# Substitutions in a minibinder against type-4 uracil-DNA glycosylase

The target was a bacterial type-4 uracil-DNA glycosylase.

Target sequence: MDELERLASQKPQALSDLSENQVFGEGNPNADLMLIGEGPGQEEDQSGRPFVGRAGQLLDKIISSVGITRDDIYITNIVKFRPPKNRNPKPAEIAASTPVLMEQINLIQPQVIATLGNVPTRYFLQTLDGITKTHGKWYSWNQIPIFPLFHPAYLLRNPSRDQGGPKWQMWEDMKALKKHLDTLGPKSLEDAL

Starting binder sequence: MSIDKKFLDEFGRLTEEEEEEIKKKMEELEKLIEKAKKEGNKKEQKKYQKQLEFYEWLLHLNQ

Here is the predicted structure of the unmutated complex.
């Protein structure tokens, strides 16, 4: 993992518009669950850590509500460098970021991937459908279950506390995710020992 | 920090008045749950318990 992080810091030409500050990812390199967002924001770019801004702090409270901490999981983004002015990453930038992301997935061997928001969801599902249609449903990518979730920034922007609103839906989705995680056994005989 | 980011932070948090409103609704739900239990109304009991749990979750997020 550390050697991949070091090699990935040598940013390819296709990412030349993005920040020079790497936000590689962090957490348990043997995690059952990977959380995958779109890319770094301002606070992430400044700290080098994923999901440390306001949305990331809300994410911490959301996962803790079902008994999950950052030490239990691995958190990363599709792109590892902040786009200027927080624009969405371009298709070429996503393509250039894919080799590092695939190596992270191969090294961790997660039993579940949860995507946070439209960009990572569309990346894994290869669909035009947005998070409002896909959240809380189980998909498959490369024989790994994919569970799309609302991005925490969307919850911050939506004040609704009503049943059936985004916060209610995220609450339901997190309970469903946790229920699935509780059914999992060890990934290998080594993890069982 | 941009004005948009500051506005999102303030917009996403419950005010003291909103927290008190939620706490009052939770107290009402607790009474409704006890009434449903005494009446043997399991459907209403589950409905109110789920609403109570959601409000607890909202307060957890605001901490």
């Amino acid at each position: 993992m550390d050697e991949l992080e070091r090699l990935a810091s040598q940013k390819p030409q296709a990412l030349s518009d993005l920040s020079e500050n790497q936000v590689f990812g962090e957490g348990n390199p043997n995690a059952d669950l990977m959380l995958i967002g779109e890319g770094p924001g301002q606070e992430e770019d400044q700290s080098g850590r994923p999901f440390v801004g306001r949305a990331g702090q809300l994410l911490d409270k959301i996962i803790s509500s079902v008994g999950i901490t950052r030490d239990d999981i691995y958190i990363t983004n599709i792109v590892k460098f902040r786009p200027p002015k927080n624009r969405n990453p371009k298709p070429a930038e996503i393509a250039a970021s894919t080799p590092v992301l695939m190596e992270q997935i191969n090294l961790i061997q997660p039993q579940v991937i949860a995507t946070l928001g439209n960009v990572p969801t569309r990346y894994f599902l290869q669909t035009l459908d947005g998070i409002t249609k896909t959240h809380g449903k189980w998909y498959s990518w490369n024989q790994i279950p994919i569970f799309p979730l609302f991005h925490p920034a969307y919850l911050l922007r939506n004040p609704s506390r009503d049943q059936g609103g985004p916060k209610w839906q995220m609450w339901e989705d997190m309970k469903a995710l946790k229920k699935h995680l509780d059914t999992l056994g060890p990934k290998s005989l080594e993890d069982a020992l | 920090m941009s004005i948009d980011k500051k506005f999102l932070d303030e917009f996403g948090r419950l005010t003291e008045e909103e927290e008190e409103e939620i706490k009052k609704k939770m107290e009402e739900l607790e009474k409704l749950i006890e009434k449903a239990k005494k009446e043997g109304n399991k459907k209403e009991q589950k409905k109110y318990q789920k609403q109570l749990e959601f409000y607890e979750w909202l307060l957890h997020l605001n901490q």

Every structure and binding outcome reported here came from computation, and none was measured experimentally.

## F54->R/L58->E

Each candidate was built on, and compared with, the best design so far, termed the template. The first replaced binder F54 and L58 in helix 3. Both lay against target R161 and K167, and F54 also met W168 and W171. The candidate was expected to be a much weaker binder, and no reliable complex was modelled. Charged groups probably suited this packed patch poorly, although the two effects could not be separated.

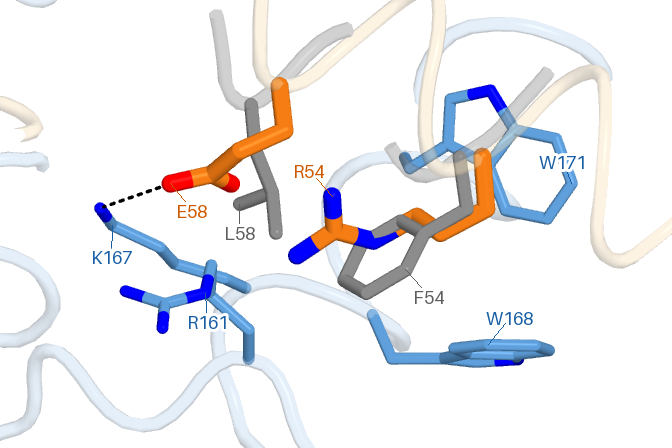
F54->R/L58->E beside target R161, K167, W168 and W171, with old side chains gray, new ones orange and target residues blue. Only one of the repeated predictions is pictured each time, with dashes for its possible hydrogen bonds; a bond that most other predictions lack is treated as absent in the text.

## Q51->D

Binder Q51, in helix 3, only grazed target Q163. With aspartate there, a weaker binder was predicted. D51 brushed Q163 and W168 without gaining a firm contact, and its low helix propensity may have been a cost.

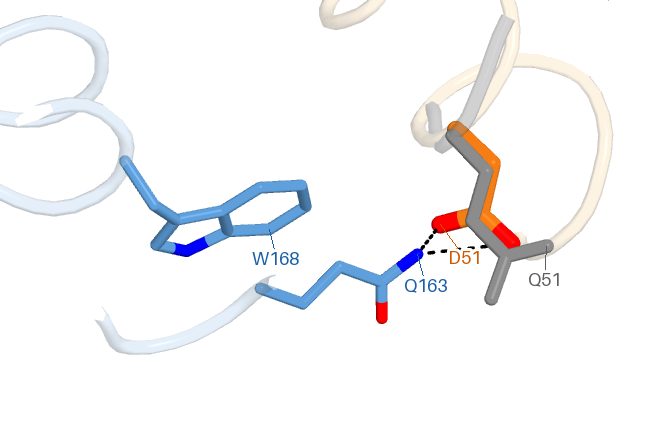
Q51->D near target Q163 and W168.

## Q51->L

The same glutamine, at the fringe of target Q163, was changed to leucine. This candidate was expected to be a stronger binder and became the template. L51 lightly touched target W168, while binder R13 came near the like-charged target K61. These contacts explained little, but leucine plausibly suited both the helix and the neighbouring aromatic ring better than glutamine or aspartate.

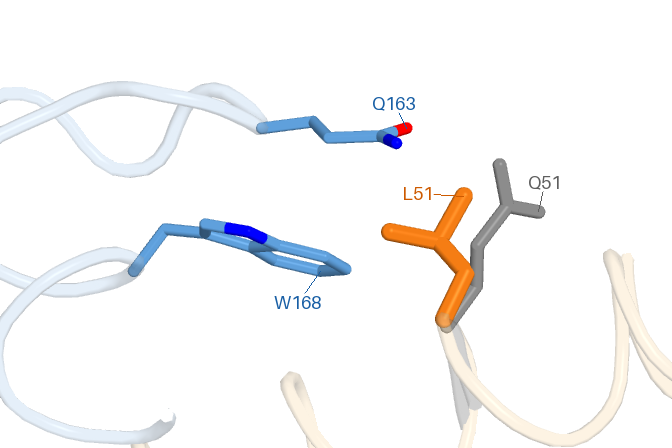
Q51->L near target Q163 and W168.

## L58->K

Lysine replaced binder L58, which rested on target R161 and K167. Predicted binding fell sharply, leaving no dependable pose. Leucine could cover the hydrocarbon stems of these basic residues, whereas lysine presumably brought repulsion. The earlier glutamate candidate had also fared badly, consistent with a need for nonpolar packing.

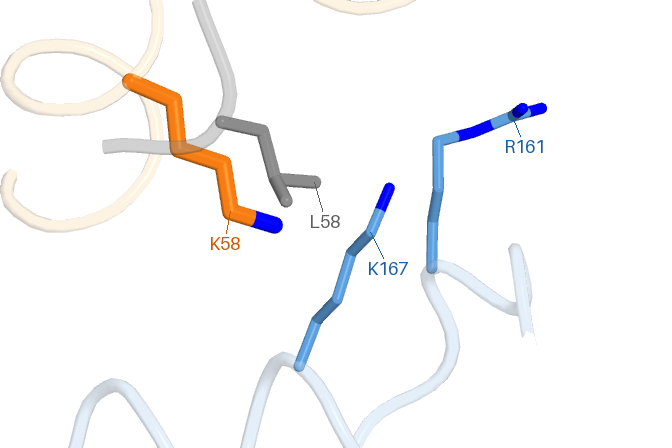
L58->K beside target R161 and K167, with the variant laid onto the earlier pose.

## E53->Y

Binder E53, which lay against target W171 from helix 3, became tyrosine. The result was expected to be a weaker binder. Y53 still packed on W171 but found no new partner, so the ring apparently offered nothing to offset the loss of glutamate.

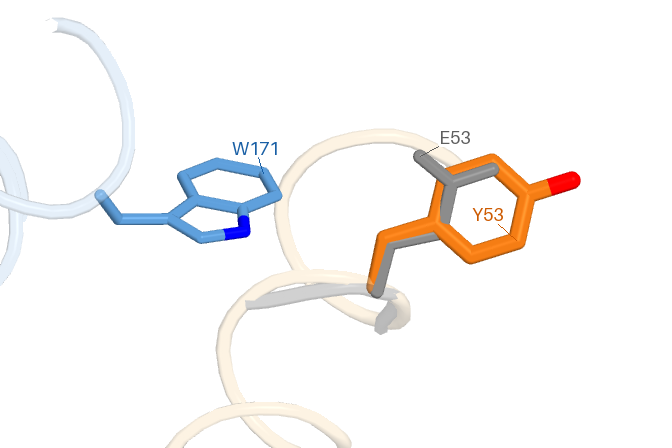
E53->Y against target W171.

## E53->I

Isoleucine was next placed where binder E53 met target W171. A much weaker binder was predicted, with no trustworthy placement on the target. Together with tyrosine, this suggested that the site preferred a flexible side chain with a polar tip to added hydrophobicity.

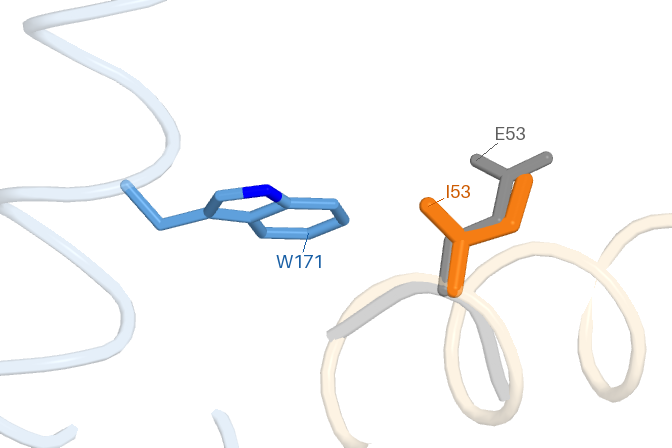
E53->I beside target W171.

## L61->F

Near the end of helix 3, binder L61 nestled against target L58, K61 and I62. Its replacement by phenylalanine was expected to give a far weaker binder. The complex could not be modelled with confidence, perhaps because the rigid ring did not fit the space that leucine filled.

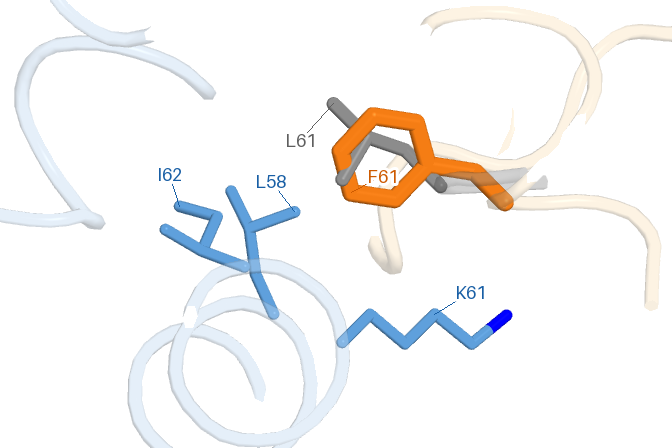
L61->F beside target L58, K61 and I62.

## L14->W/E21->Q

Both positions faced target R161: binder L14 skimmed it from a loop, and E21 formed a salt bridge from helix 2. The candidate was expected to be an equivalent binder, so the template was retained. W14 packed on R161, while Q21 had no lasting target contact. The gain and loss may have cancelled, or neither mattered much.

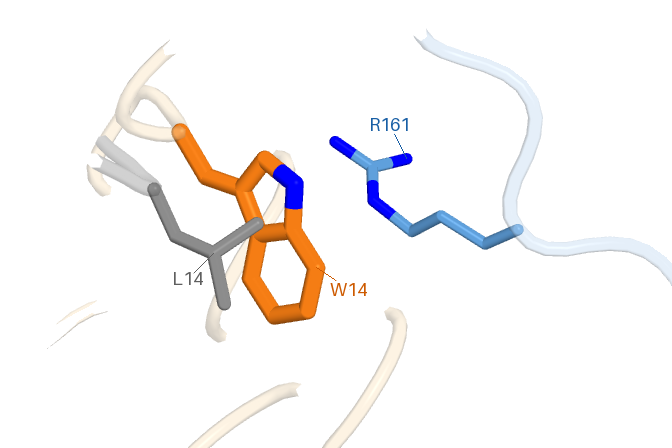
L14->W beside target R161.

## E21->D/K50->W/L51->E/E53->L

In the template, binder E21 paired with target R161, and K50 lay across W168 and W171 while forming a salt bridge to E172. Binder L51 grazed target W168, and E53 contacted W171. Changing them together was predicted to weaken binding severely, and no credible pose emerged. Blame could not be assigned, although an acid at 51 and a hydrophobic residue at 53 had each been unfavorable alone.

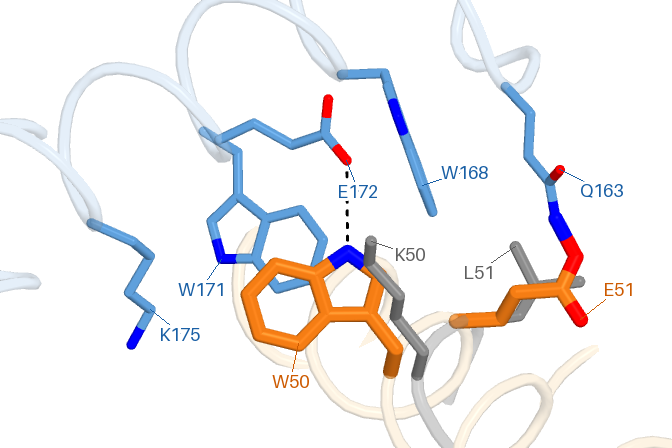
K50->W and L51->E near target Q163, W168, W171, E172 and K175.

## H60->Y

Binder H60, in helix 3, hydrogen-bonded to target S64 and the K61 backbone, and packed on S65. Tyrosine produced what was expected to be a stronger binder, and was carried forward. Y60 kept the serine contacts but not the backbone bond. Elsewhere, binder R13 no longer lay close to target K61, and binder E21 lost its salt bridge to R161. Better coverage of the serines or reduced repulsion might have helped, but the contacts did not settle the cause.

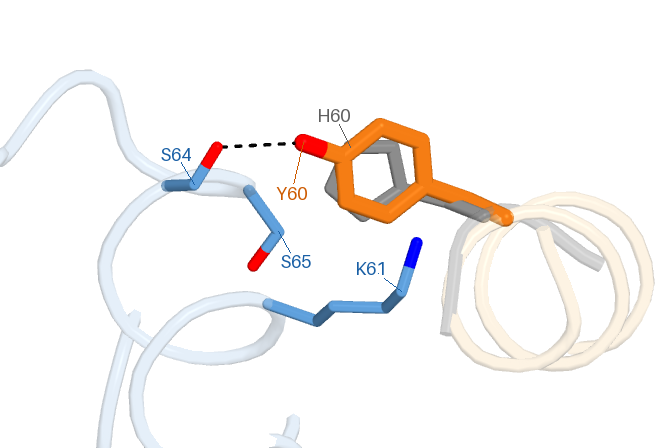
H60->Y beside target K61, S64 and S65.

## K50->Y/Y60->Q

These substitutions altered binder K50, which contacted target W168, W171 and E172, and binder Y60, which engaged S64 and S65. The pair was expected to make a weaker binder. Y50 kept the tryptophan packing and hydrogen-bonded to target E172 and K175 in place of the salt bridge, while Q60 retained only S65. The pose shifted, and binder L61 lost target L58. The new hydrogen bonds apparently did not repay these losses.

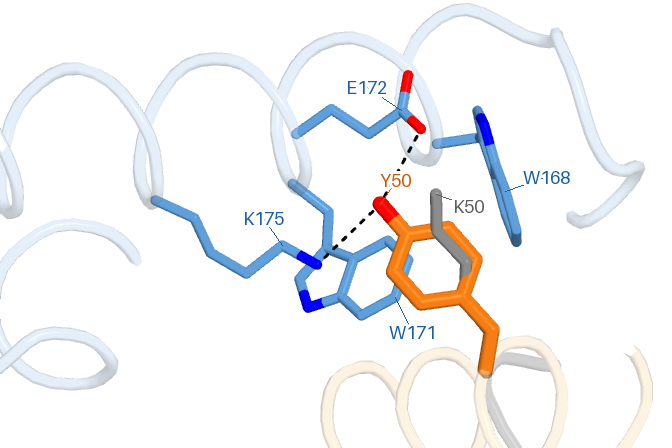
K50->Y among target W168, W171, E172 and K175.

## L61->A

Binder L61, packed against target L58, K61 and I62, was shortened to alanine. The prediction was for a much weaker binder, without a reliable pose. Since both larger and smaller residues had been costly, the site probably required an aliphatic side chain of about leucine's size.

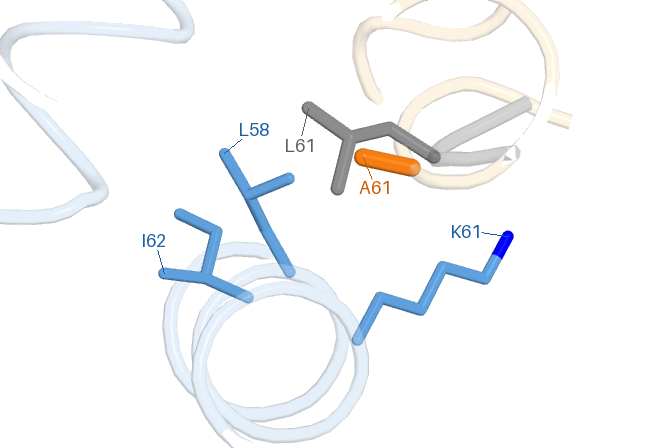
L61->A beside target L58, K61 and I62.

## E53->D/F54->R

Binder E53 touched target W171, and its neighbour F54 sat among R161, K167, W168 and W171. With aspartate and arginine in their places, the candidate was expected to be a far weaker binder. Its position on the target was unresolved. Arginine beside basic target residues was a likely liability, though the shorter acid may also have contributed.

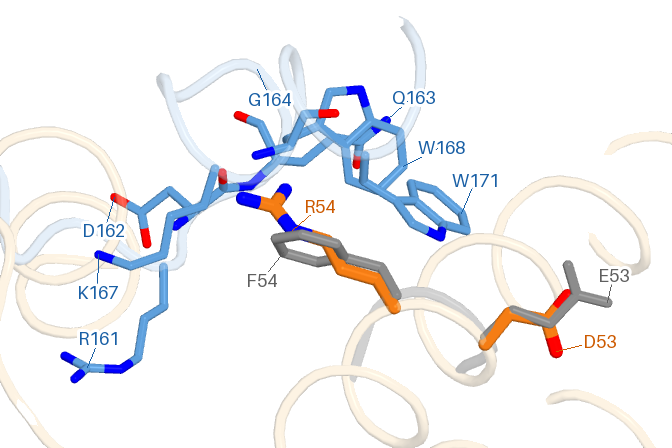
E53->D/F54->R laid onto the earlier pose, near target R161, K167, W168 and W171.

## D9->T/F11->R/F54->L/Q63->K

Binder D9 and F11, in helix 1, made glancing contact with target R54 and L156, respectively. F54 occupied the patch around target W168 and W171, and terminal Q63 had a backbone hydrogen bond with target K61. Predicted binding dropped steeply, and no convincing complex was obtained. Loss of the F54 ring was a plausible cause, but this candidate could not isolate it.

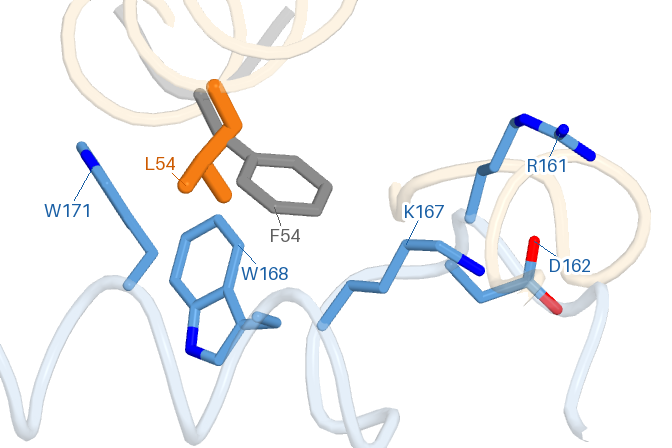
F54->L laid onto the earlier pose, near target R161, D162, K167, W168 and W171.

## F54->L

Leucine alone now replaced binder F54 amid target R161, K167, W168 and W171. This too was expected to be a much weaker binder, and it lacked a dependable pose. Hydrophobicity thus seemed insufficient: a flat aromatic ring probably matched the tryptophans and basic side chains in a way that neither leucine nor arginine could.

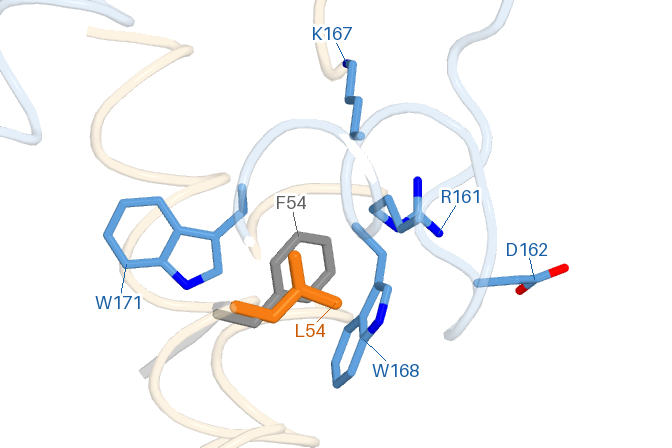
F54->L near target R161, D162, K167, W168 and W171.

## F11->N/R13->F

Binder F11 scarcely reached target L156, and R13, in the following loop, had no persistent target contact in the template. Expected to be a stronger binder, this candidate became the new template. F13 packed on target L156 and K167, and N11 brushed R54. As the pose shifted, binder G12 gained a backbone hydrogen bond with target R54, E21 regained its salt bridge to R161, and W57 reached M170, while binder L14 lost contact with R161. Exchanging a positive charge for a ring plausibly suited this basic, partly nonpolar surface, but neither substitution was tested alone.

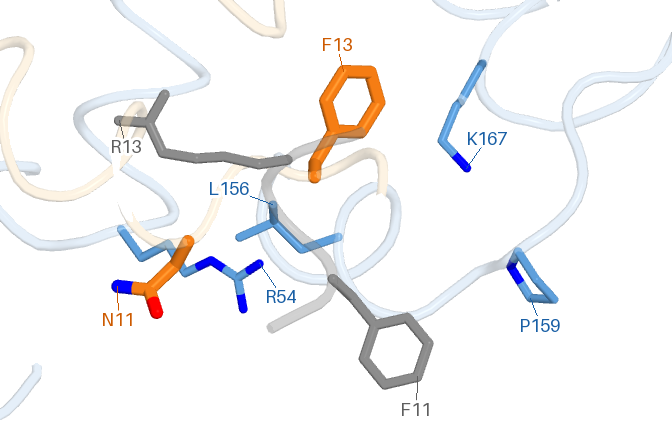
F11->N/R13->F near target R54, L156, P159 and K167.

## L8->Q/E18->K/K50->I/L61->M

Binder L8, in helix 1, packed on target Q57, and E18, in helix 2, lay against R161 and formed a salt bridge with it. K50 contacted target W168, W171 and E172, while L61 met target L58, K61 and I62. A far weaker binder was expected from the combination. Q8 lost its contact, K18 set a positive charge against R161, and I50 kept the tryptophans but not the salt bridge. M61 preserved leucine's contacts. Binder L14 regained target R161, but G12 lost R54 and W57 lost M170. The disrupted charge pairs were likely, though unproven, contributors.

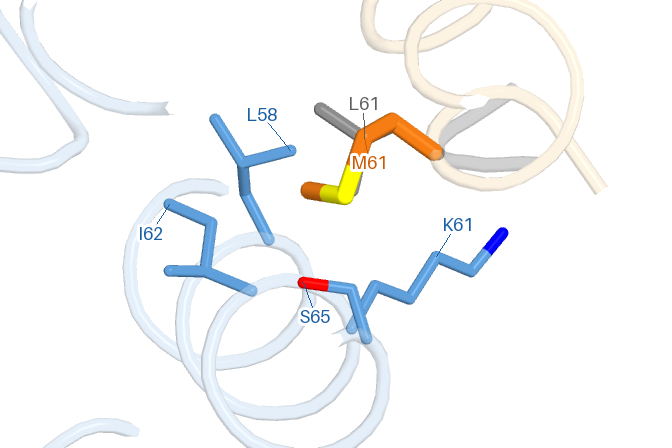
L61->M beside target L58, K61, I62 and S65.

## M1->S/L8->K/E20->R/Q45->E

Of these binder residues, only L8 had a steady target partner, Q57. M1 was at the N-terminus, E20 in helix 2 and Q45 in helix 3. The candidate was expected to be a stronger binder and replaced the template. None of the new side chains contacted the target consistently, so direct contacts did not explain the gain.

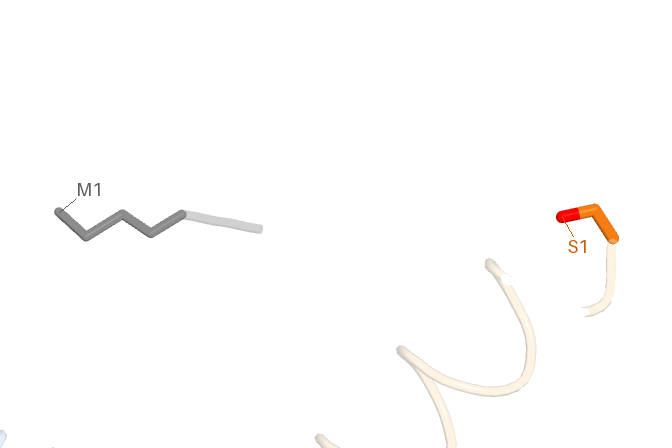
M1->S with the old binder laid onto the new pose and no target residue close enough to be drawn.

## What the predictions favored

That candidate was the best overall, carrying M1->S/L8->K/F11->N/R13->F/E20->R/Q45->E/Q51->L/H60->Y. It had a confidently modelled interface and was expected to be a much stronger binder than the starting design.

Final binder sequence: SSIDKKFKDENGFLTEEEEREIKKKMEELEKLIEKAKKEGNKKEEKKYQKLLEFYEWLLYLNQ

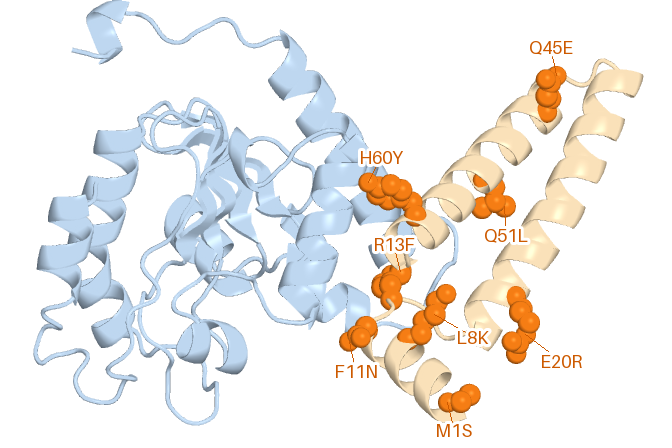
The final complex, with the target pale blue, the binder pale orange and side chains differing from the start as orange spheres.

The predictions favored an interface carried by binder helix 3: aromatic F54 among target R161, K167, W168 and W171, nonpolar L58 against R161 and K167, and leucine-sized L61 against target L58, K61 and I62. Binder W57, never varied, hydrogen-bonded to target S65 and packed on K167, M170 and W171. Tyrosine was preferred at binder position 60, beside target S64 and S65, as were leucine at 51 and glutamate at 53.

Around this core, the best design placed aromatic F13 against target L58, L156 and K167, and formed backbone hydrogen bonds from binder E10 and G12 to target R54. It paired binder E18 and E21 with target R161, and binder K50 with target E172, although the E21 bridge appeared dispensable. The predictions argued against removing the ring at binder position 54, charging 58, greatly resizing 61, or placing aspartate at 51 or hydrophobic residues at 53. Positive charge facing target R161 and K167 also appeared best avoided.